The target is a VOC family protein from Planctomycetia.

Target sequence: MKKFAHYGAVSAEKKEGMFYLDSIKCWATDPSQDPNMIEYLYFEPDSPMIDLPVAKGGHIAYLVDDIDAKCADKKCFWPPMNVVPNIRIAFFTDENGVVTEYCQID

Starting nanobody, numbered sequentially along the chain: QVQLQESGGGLVQAGGSLRLSCAASGTFLFYATVGWYRQAPGKERELVAGINFNDRTKYADSVKSRFTISRDNAKNTVYLQMNSLKPEDTAVYYCAAKVGIYTRREYWGQGTQVTVSS

Predicted structure:
Amino acid sequence: MKKFAHYGAVSAEKKEGMFYLDSIKCWATDPSQDPNMIEYLYFEPDSPMIDLPVAKGGHIAYLVDDIDAKCADKKCFWPPMNVVPNIRIAFFTDENGVVTEYCQID
Amino acid sequence: QVQLQESGGGLVQAGGSLRLSCAASGTFLFYATVGWYRQAPGKERELVAGINFNDRTKYADSVKSRFTISRDNAKNTVYLQMNSLKPEDTAVYYCAAKVGIYTRREYWGQGTQVTVSS
């Protein structure tokens, strides 16, 4: 299974209503409550992702049911890791240069 | 503000059918995990049917083959089709959803009464 989840956009500053993802030091909005299904992301200057492509431009995200298998043939710049206890995420740049996220909800 | 609104309840003769609706506002159910629960007087609330974010479904044994849960993303609504209704199905039916990819916050509707007469 691979299902569209959201578009991610980098924000220059924190926005009202953002929640904090401590593991990646990033403030995020909930795309399920955005009329265009956009996730806005503000990365703190010391985020482990700050120098990665996901912190510099937009990305497309998908829900997947086997993130380890789906990422096995990818060159992930962020390998499958928990962002919160029951959700793992991974990032790679696809063959067309599109920054892509896989997200597994357990 | 996230809100879930149930509808479609009512009084029905045994053997009849009803379709319950759970319409959401303030969030998309597109990738939510949604469940229908019921509670009869003097009984604990029980899961009747669930549909997860990848559209896999599960059912309580007591309703299997008679009830069907489905999702209509265009209408941001989850349905419970209830066929071959029995007096034992009489309960208040609640819709609950876990929304948000990361937060997985749970929201509940107010419930709709289903009464099955013999």
């Amino acid at each position: 299974m691979k299902k569209f989840a959201h578009y991610g956009a980098v924000s220059a500053e924190k926005k009202e209503g953002m929640f904090y993802l401590d593991s990646i030091k990033c403030w995020a909005t909930d795309p399920s409550q955005d009329p265009n299904m956009i996730e806005y992301l503000y990365f703190e200057p010391d985020s482990p992702m700050i120098d990665l492509p996901v912190a510099k431009g937009g990305h497309i995200a998908y829900l997947v049911d086997d993130i380890d298998a789906k990422c096995a043939d990818k060159k992930c710049f962020w390998p499958p890791m928990n962002v919160v206890p029951n959700i793992r995420i991974a990032f790679f740049t696809d063959e067309n240069g599109v920054v892509t996220e896989y997200c597994q909800i357990d | 503000q996230v809100q879930l609104q149930e509808s479609g309840g009512g009084l029905v003769q045994a053997g009849g059918s009803l379709r319950l609706s759970c319409a959401a506002s303030g969030t998309f159910l597109f990738y939510a995990t949604v469940g229908w629960y019921r509670q009869a007087p003097g009984k604990e609330r029980e899961l009747v049917a669930g549909i997860n974010f990848n559209d896999r479904t599960k059912y309580a044994d007591s309703v299997k083959s008679r009830f069907t849960i489905s999702r209509d993303n265009a209408k941001n609504t989850v349905y419970l089709q209830m066929n071959s209704l029995k007096p034992e199905d009489t309960a208040v039916y609640y819709c609950a959803a876990k929304v948000g990819i990361y937060t997985r916050r749970e929201y509940w509707g107010q419930g709709t009464q289903v009464t099955v007469s013999s």

All structures and binding effects here are computed rather than measured, and may be mistaken.

The first mutant combines G100->A, T103->D and R104->K in CDR3, and all told it is predicted to bind more weakly than the starting design. Originally, G100 grazes the target's D30 and S32, T103 rests on its F19, and R104 lies against its I87 and I105. The mutant cannot be placed reliably, so there are no new contacts to explain the loss.

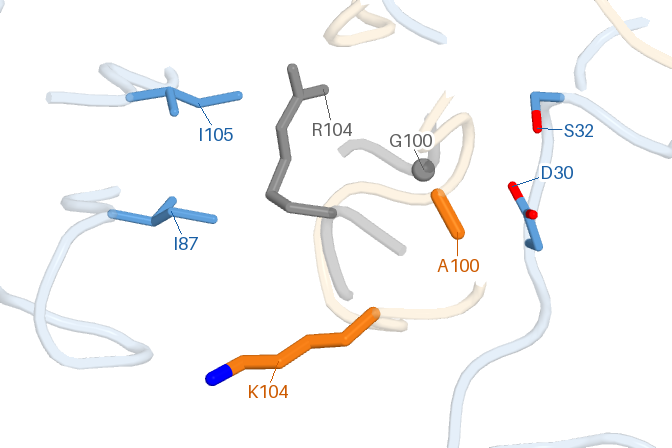
G100->A and R104->K near target D30, S32, I87 and I105, with old side chains gray, new ones orange and target residues blue. Only one of the repeated predictions is pictured each time, with dashes for its possible hydrogen bonds; the text goes by what most predictions agree on, which may be fewer bonds.

With Y102->W, predicted affinity roughly matches that of the starting design, which stays in place. The larger ring keeps tyrosine's contacts with target F19, L21 and V83, reaches I87 and hydrogen-bonds to E39. These extra contacts bring no clear benefit here.

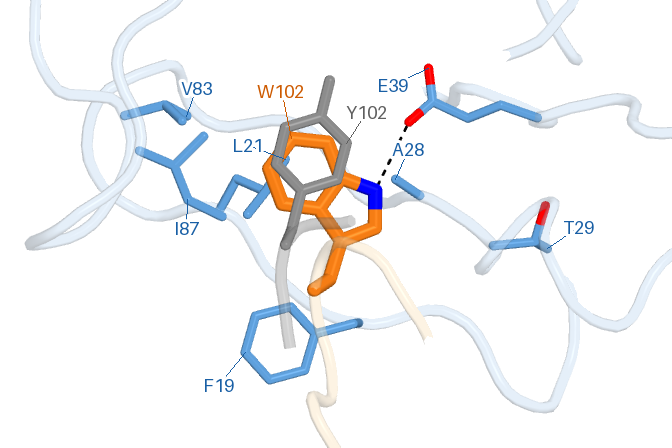
Y102->W among target F19, L21, E39, V83 and I87.

The Y31->I form is expected to grip about as tightly as the starting design, and is not kept. In CDR1, tyrosine touches target A5, S32, M37 and L63 and hydrogen-bonds to the S32 backbone, whereas isoleucine reaches only L63. New contacts elsewhere may compensate: binder I101 meets target I105, and binder Y107 bonds to target Q33.

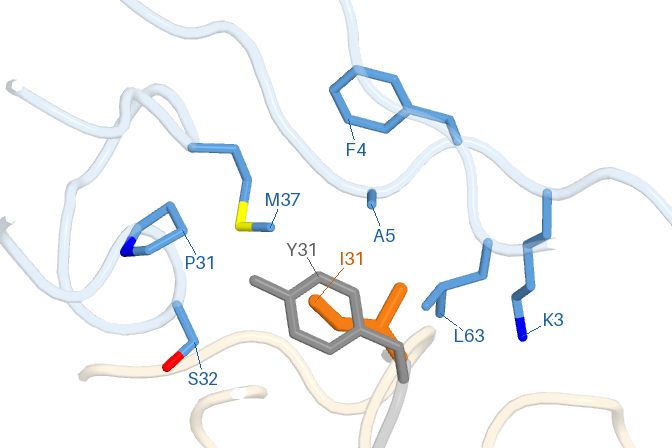
Y31->I beside target A5, S32, M37 and L63.

Taken together, G26->L, R56->D and Y102->F weaken predicted binding. G26 and R56 only skim target Q33 and D65, respectively, while Y102 sits on the hydrophobic patch around target F19. The mutant adds bulk, reverses a charge and removes a hydroxyl, but without a dependable model of the complex the cause stays open.

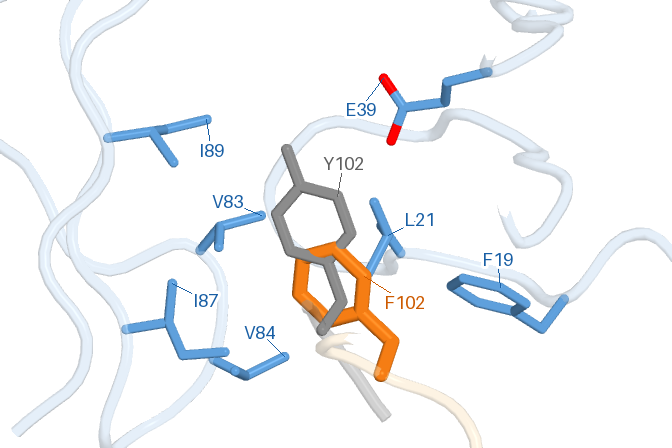
Y102->F near target F19, L21 and V83.

With F53->W in CDR2, predicted affinity rises, making this the best design so far. Both rings touch target M1 and L63, and the backbone hydrogen bond to target K3 survives. Tryptophan trades target I105 for packing against K3, V64 and D65, so its broader face probably covers this surface better.

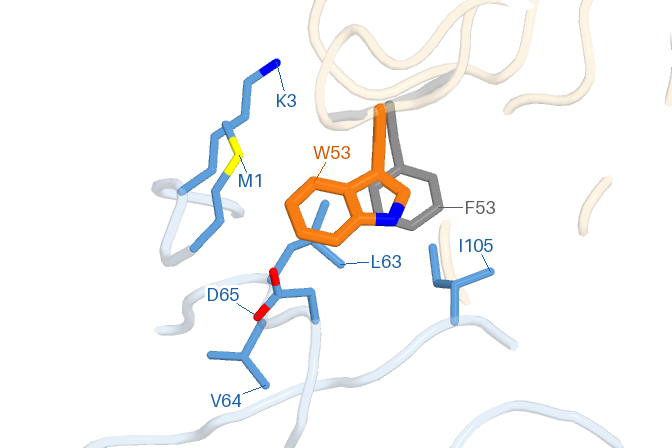
F53->W among target M1, K3, L63, V64, D65 and I105.

The form carrying F28->N, F30->M and Y102->Q is predicted to grip far less tightly than the best design so far. Beforehand, F28 lies against target S32, P35 and M37, F30 against target K3 and F4, and Y102 against target F19, L21, V83 and I87. Polar glutamine plausibly suits that last, greasy patch poorly, but three aromatic rings go at once and no trustworthy pose emerges.

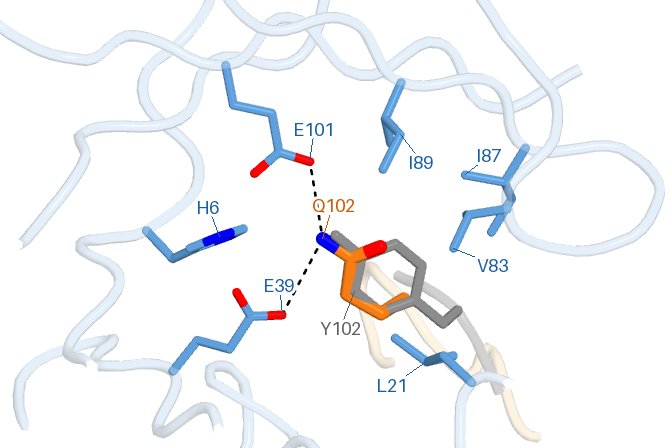
Y102->Q near target L21, V83 and I87.

Overall, the F28->S, F30->V and Y102->W mutant is computed to bind more strongly, and all three mutations carry forward. S28 keeps the backbone-to-backbone hydrogen bond with target S32, which needs no ring. V30 leaves target K3 and F4 for M37. W102 holds the hydrophobic patch and bonds to target E39 and, through its backbone, D30. Binder Y31 also gains a hydrogen bond to target H6. Since Y102->W alone was neutral earlier, the gain may come from CDR1 or from the combination.

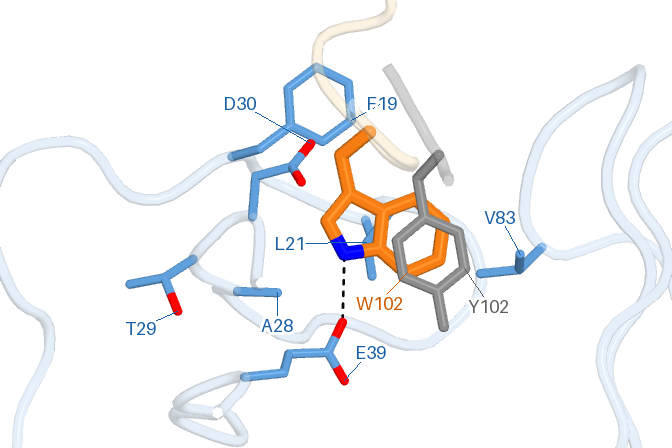
Y102->W among target F19, L21, D30, E39 and V83.

With Y31->F, D55->S and Y107->N, predicted affinity falls below that of the best design so far. Phenylalanine preserves the ring's packing but lacks the hydroxyl, and the bond to target H6 disappears, as does binder W53's backbone bond to target K3. D55 and Y107 had only glancing contacts, which makes the missing hydroxyl a reasonable but unproven suspect.

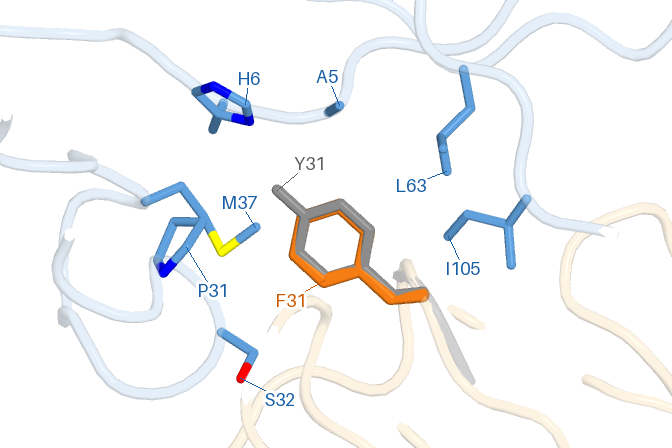
Y31->F beside target A5, H6, P31 and M37.

The T27->D form is expected to hold the target much less tightly. Either side chain only brushes target S32 and Q33, yet the binder shifts. Its V30 and Y31 gain contacts around target K3 and F4, while its S28 loses the backbone bond to target S32 and the packing against S32 and M37. A new charge at the rim can apparently dislodge a neighbouring anchor.

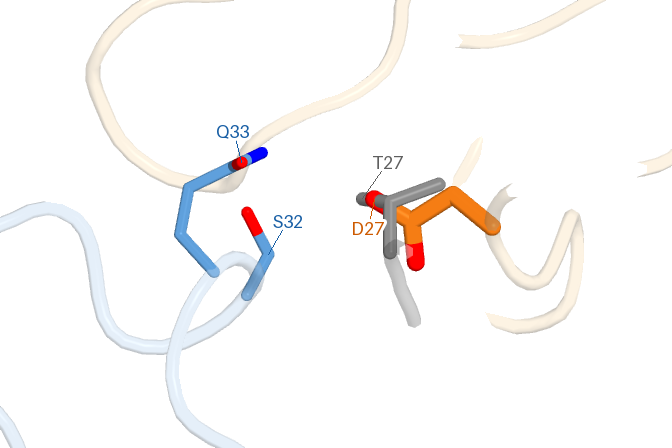
T27->D beside target S32 and Q33.

All told, the I101->T mutant is predicted to bind far more weakly. Threonine retains the backbone bond to target D30 and the contact with P31, but binder W102 lets go of target D30, and binder V30 of target M37. A new salt bridge from binder R56 to target D65 does not rescue it. The smaller, more polar side chain may support CDR3 less well.

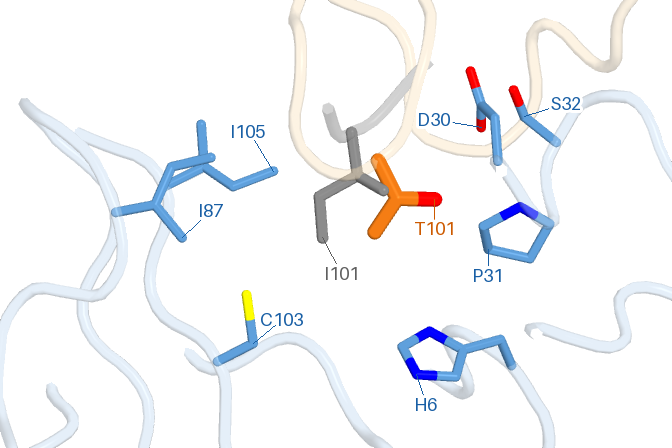
I101->T near target D30, P31 and I105.

With G26->I, V30->L and D55->T, computed affinity decreases. Binder positions 26 and 55 remain at the fringe, while leucine keeps valine's contact with target M37 and adds A5. The contacts do not explain the decline.

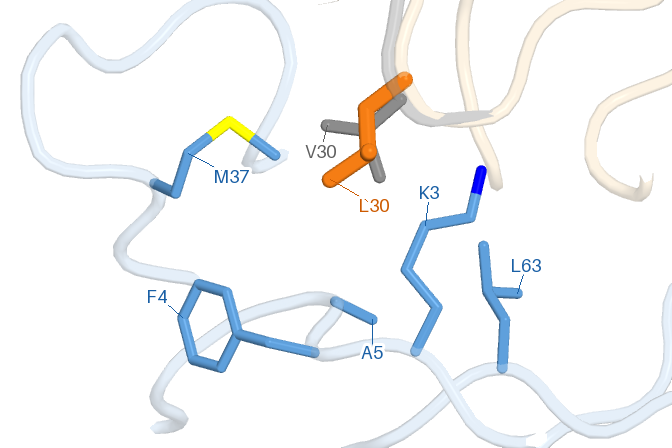
V30->L near target A5 and M37.

The I101->L form is predicted to grip more tightly and becomes the best design so far. Leucine keeps the backbone bond to target D30 and the contact with P31, and also reaches target I105. Nearby, binder T103 settles against target D30. Moving the side chain's branch one carbon outward seems to improve the fit while preserving its hydrophobic character.

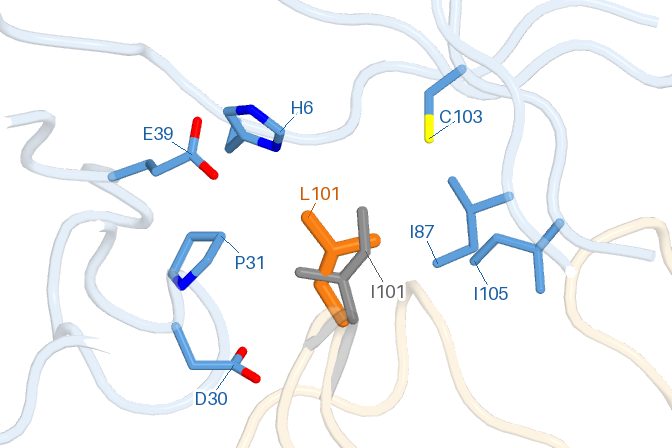
I101->L among target D30, P31 and I105.

Together, V30->W, L101->N and T103->K make modelled binding far weaker. W30 adds bonds to target K3 and F4, and N101 bonds to target E39 but loses I105. K103 touches target F19, giving up threonine's hydrogen bonds to D30. Binder Y31 and W53 also lose their packing against target I105. The new polar contacts apparently cannot replace what is lost around D30 and I105.

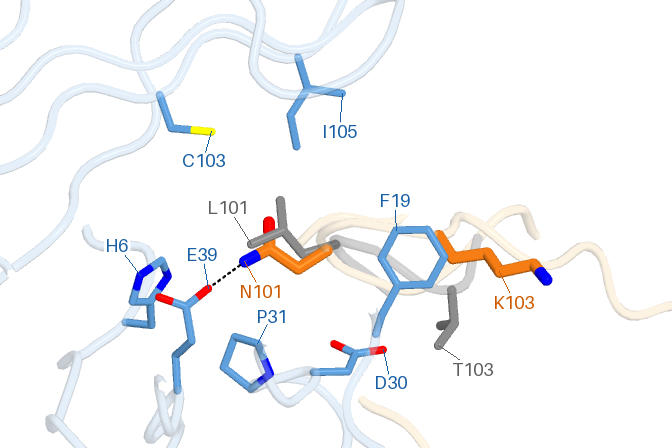
L101->N and T103->K near target F19, D30, E39 and I105.

With the reversion W53->F, predicted affinity drops. In the best design so far, tryptophan spans target L63, V64, D65 and I105 and bonds to the I105 backbone. Phenylalanine, smaller and lacking a ring NH, keeps only the I105 packing and the backbone bond to target K3. Binder Y31 loses contacts too, suggesting that tryptophan also helps seat CDR1.

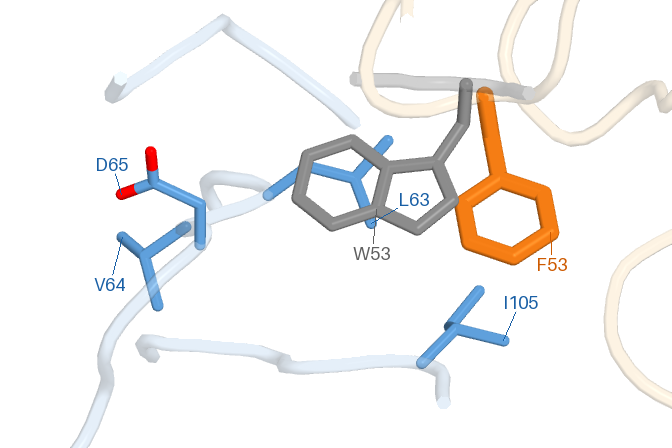
W53->F beside target L63, V64, D65 and I105.

The V30->F form, another reversion, is expected to grip far less tightly. The ring adds target K3, F4 and A5 to valine's contact with M37, but binder W53 loses its packing against target I105, and binder T103 its hydrogen bonds to target D30. Bulk here probably gains local contact at the expense of the other loops.

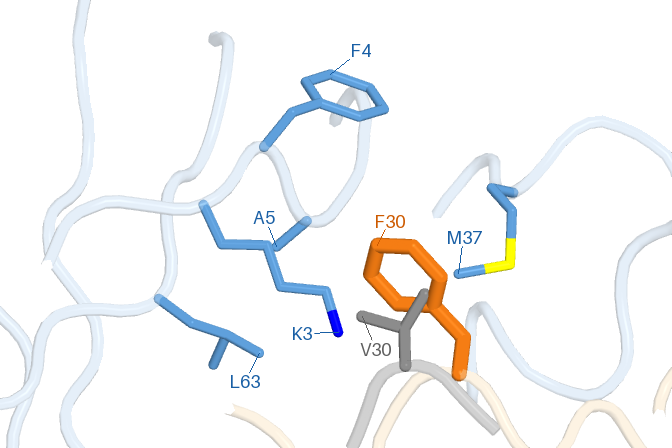
V30->F among target K3, F4, A5 and M37.

On balance, the G26->L, V30->F and L101->F mutant is computed to bind much more weakly. L26 stays peripheral, F30 again reaches target K3 and F4, and F101 adds target H6 and C103. Meanwhile, binder Y31 loses its bond to target H6, and binder W53 its bond to the target I105 backbone. Because V30->F is so costly alone, this says little about F101.

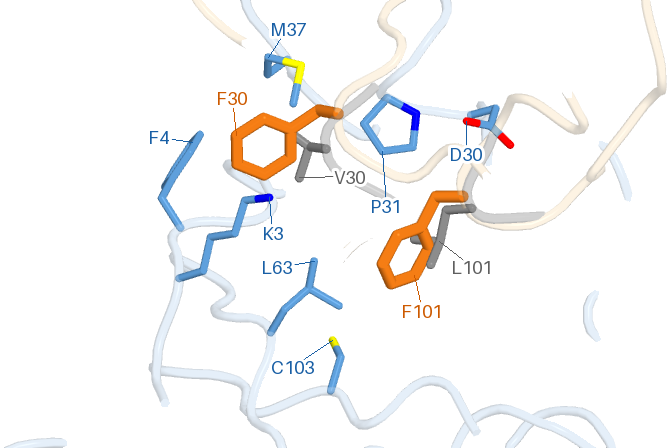
L101->F and V30->F near target K3, F4, P31, M37 and C103.

With T27->V, V30->F and Y31->W, predicted affinity falls steeply. V27 cannot make threonine's hydrogen bond to target Q33, and F30 adds a contact with target K3. W31 keeps most of tyrosine's packing but loses the bonds to target H6 and the A5 backbone, while binder S28 detaches from target S32 and M37. Again, V30->F obscures what the other mutations cost.

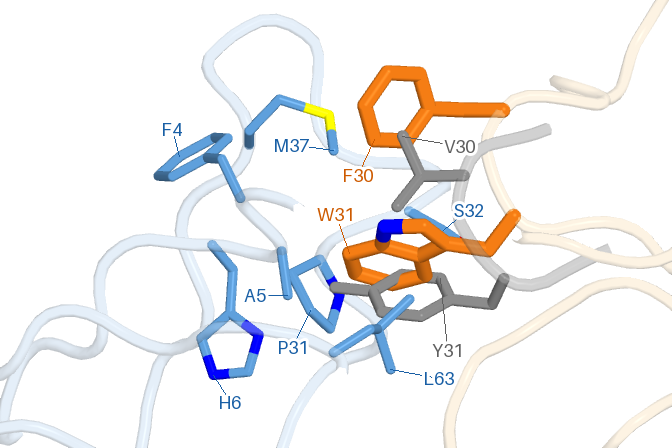
Y31->W and V30->F near target A5, H6, S32 and M37.

The best design overall carries F28->S, F30->V, F53->W, I101->L and Y102->W. It is predicted to bind far better than the start, with moderate confidence in the modelled interface.

Final sequence: QVQLQESGGGLVQAGGSLRLSCAASGTSLVYATVGWYRQAPGKERELVAGINWNDRTKYADSVKSRFTISRDNAKNTVYLQMNSLKPEDTAVYYCAAKVGLWTRREYWGQGTQVTVSS

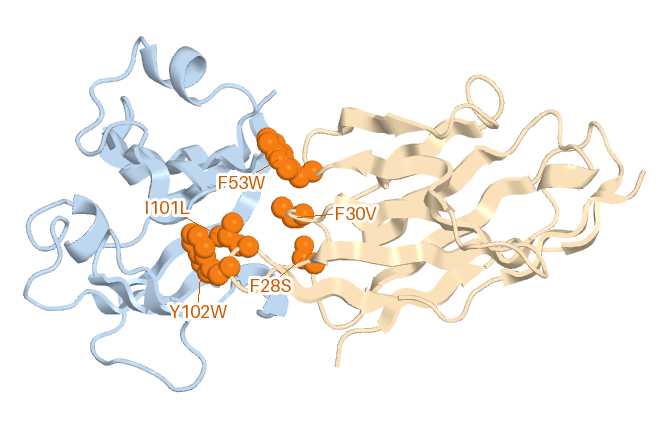
The final complex, with the target pale blue, the binder pale orange and side chains that differ from the start as orange spheres.

The predictions favor a binder whose three loops can all sit on the target together. In CDR1, that means a backbone bond from position 28 to target S32, for which serine suffices, and a compact valine at 30 against target M37. Tyrosine at 31 offers both packing and a bond to target H6, although isoleucine is tolerated in the starting design. In CDR2, they favor tryptophan at 53 across target L63, V64, D65 and I105. In CDR3, they favor leucine at 101 against target P31 and I105, an aromatic ring at 102 on the target's F19, L21, V83 and I87 patch, and probably threonine at 103 to bond with target D30.

They disfavor aspartate at binder position 27, bulk at 30, especially phenylalanine, and small polar residues at 101. Added contacts at one position tend not to pay when they loosen the hold on target D30, S32 or I105.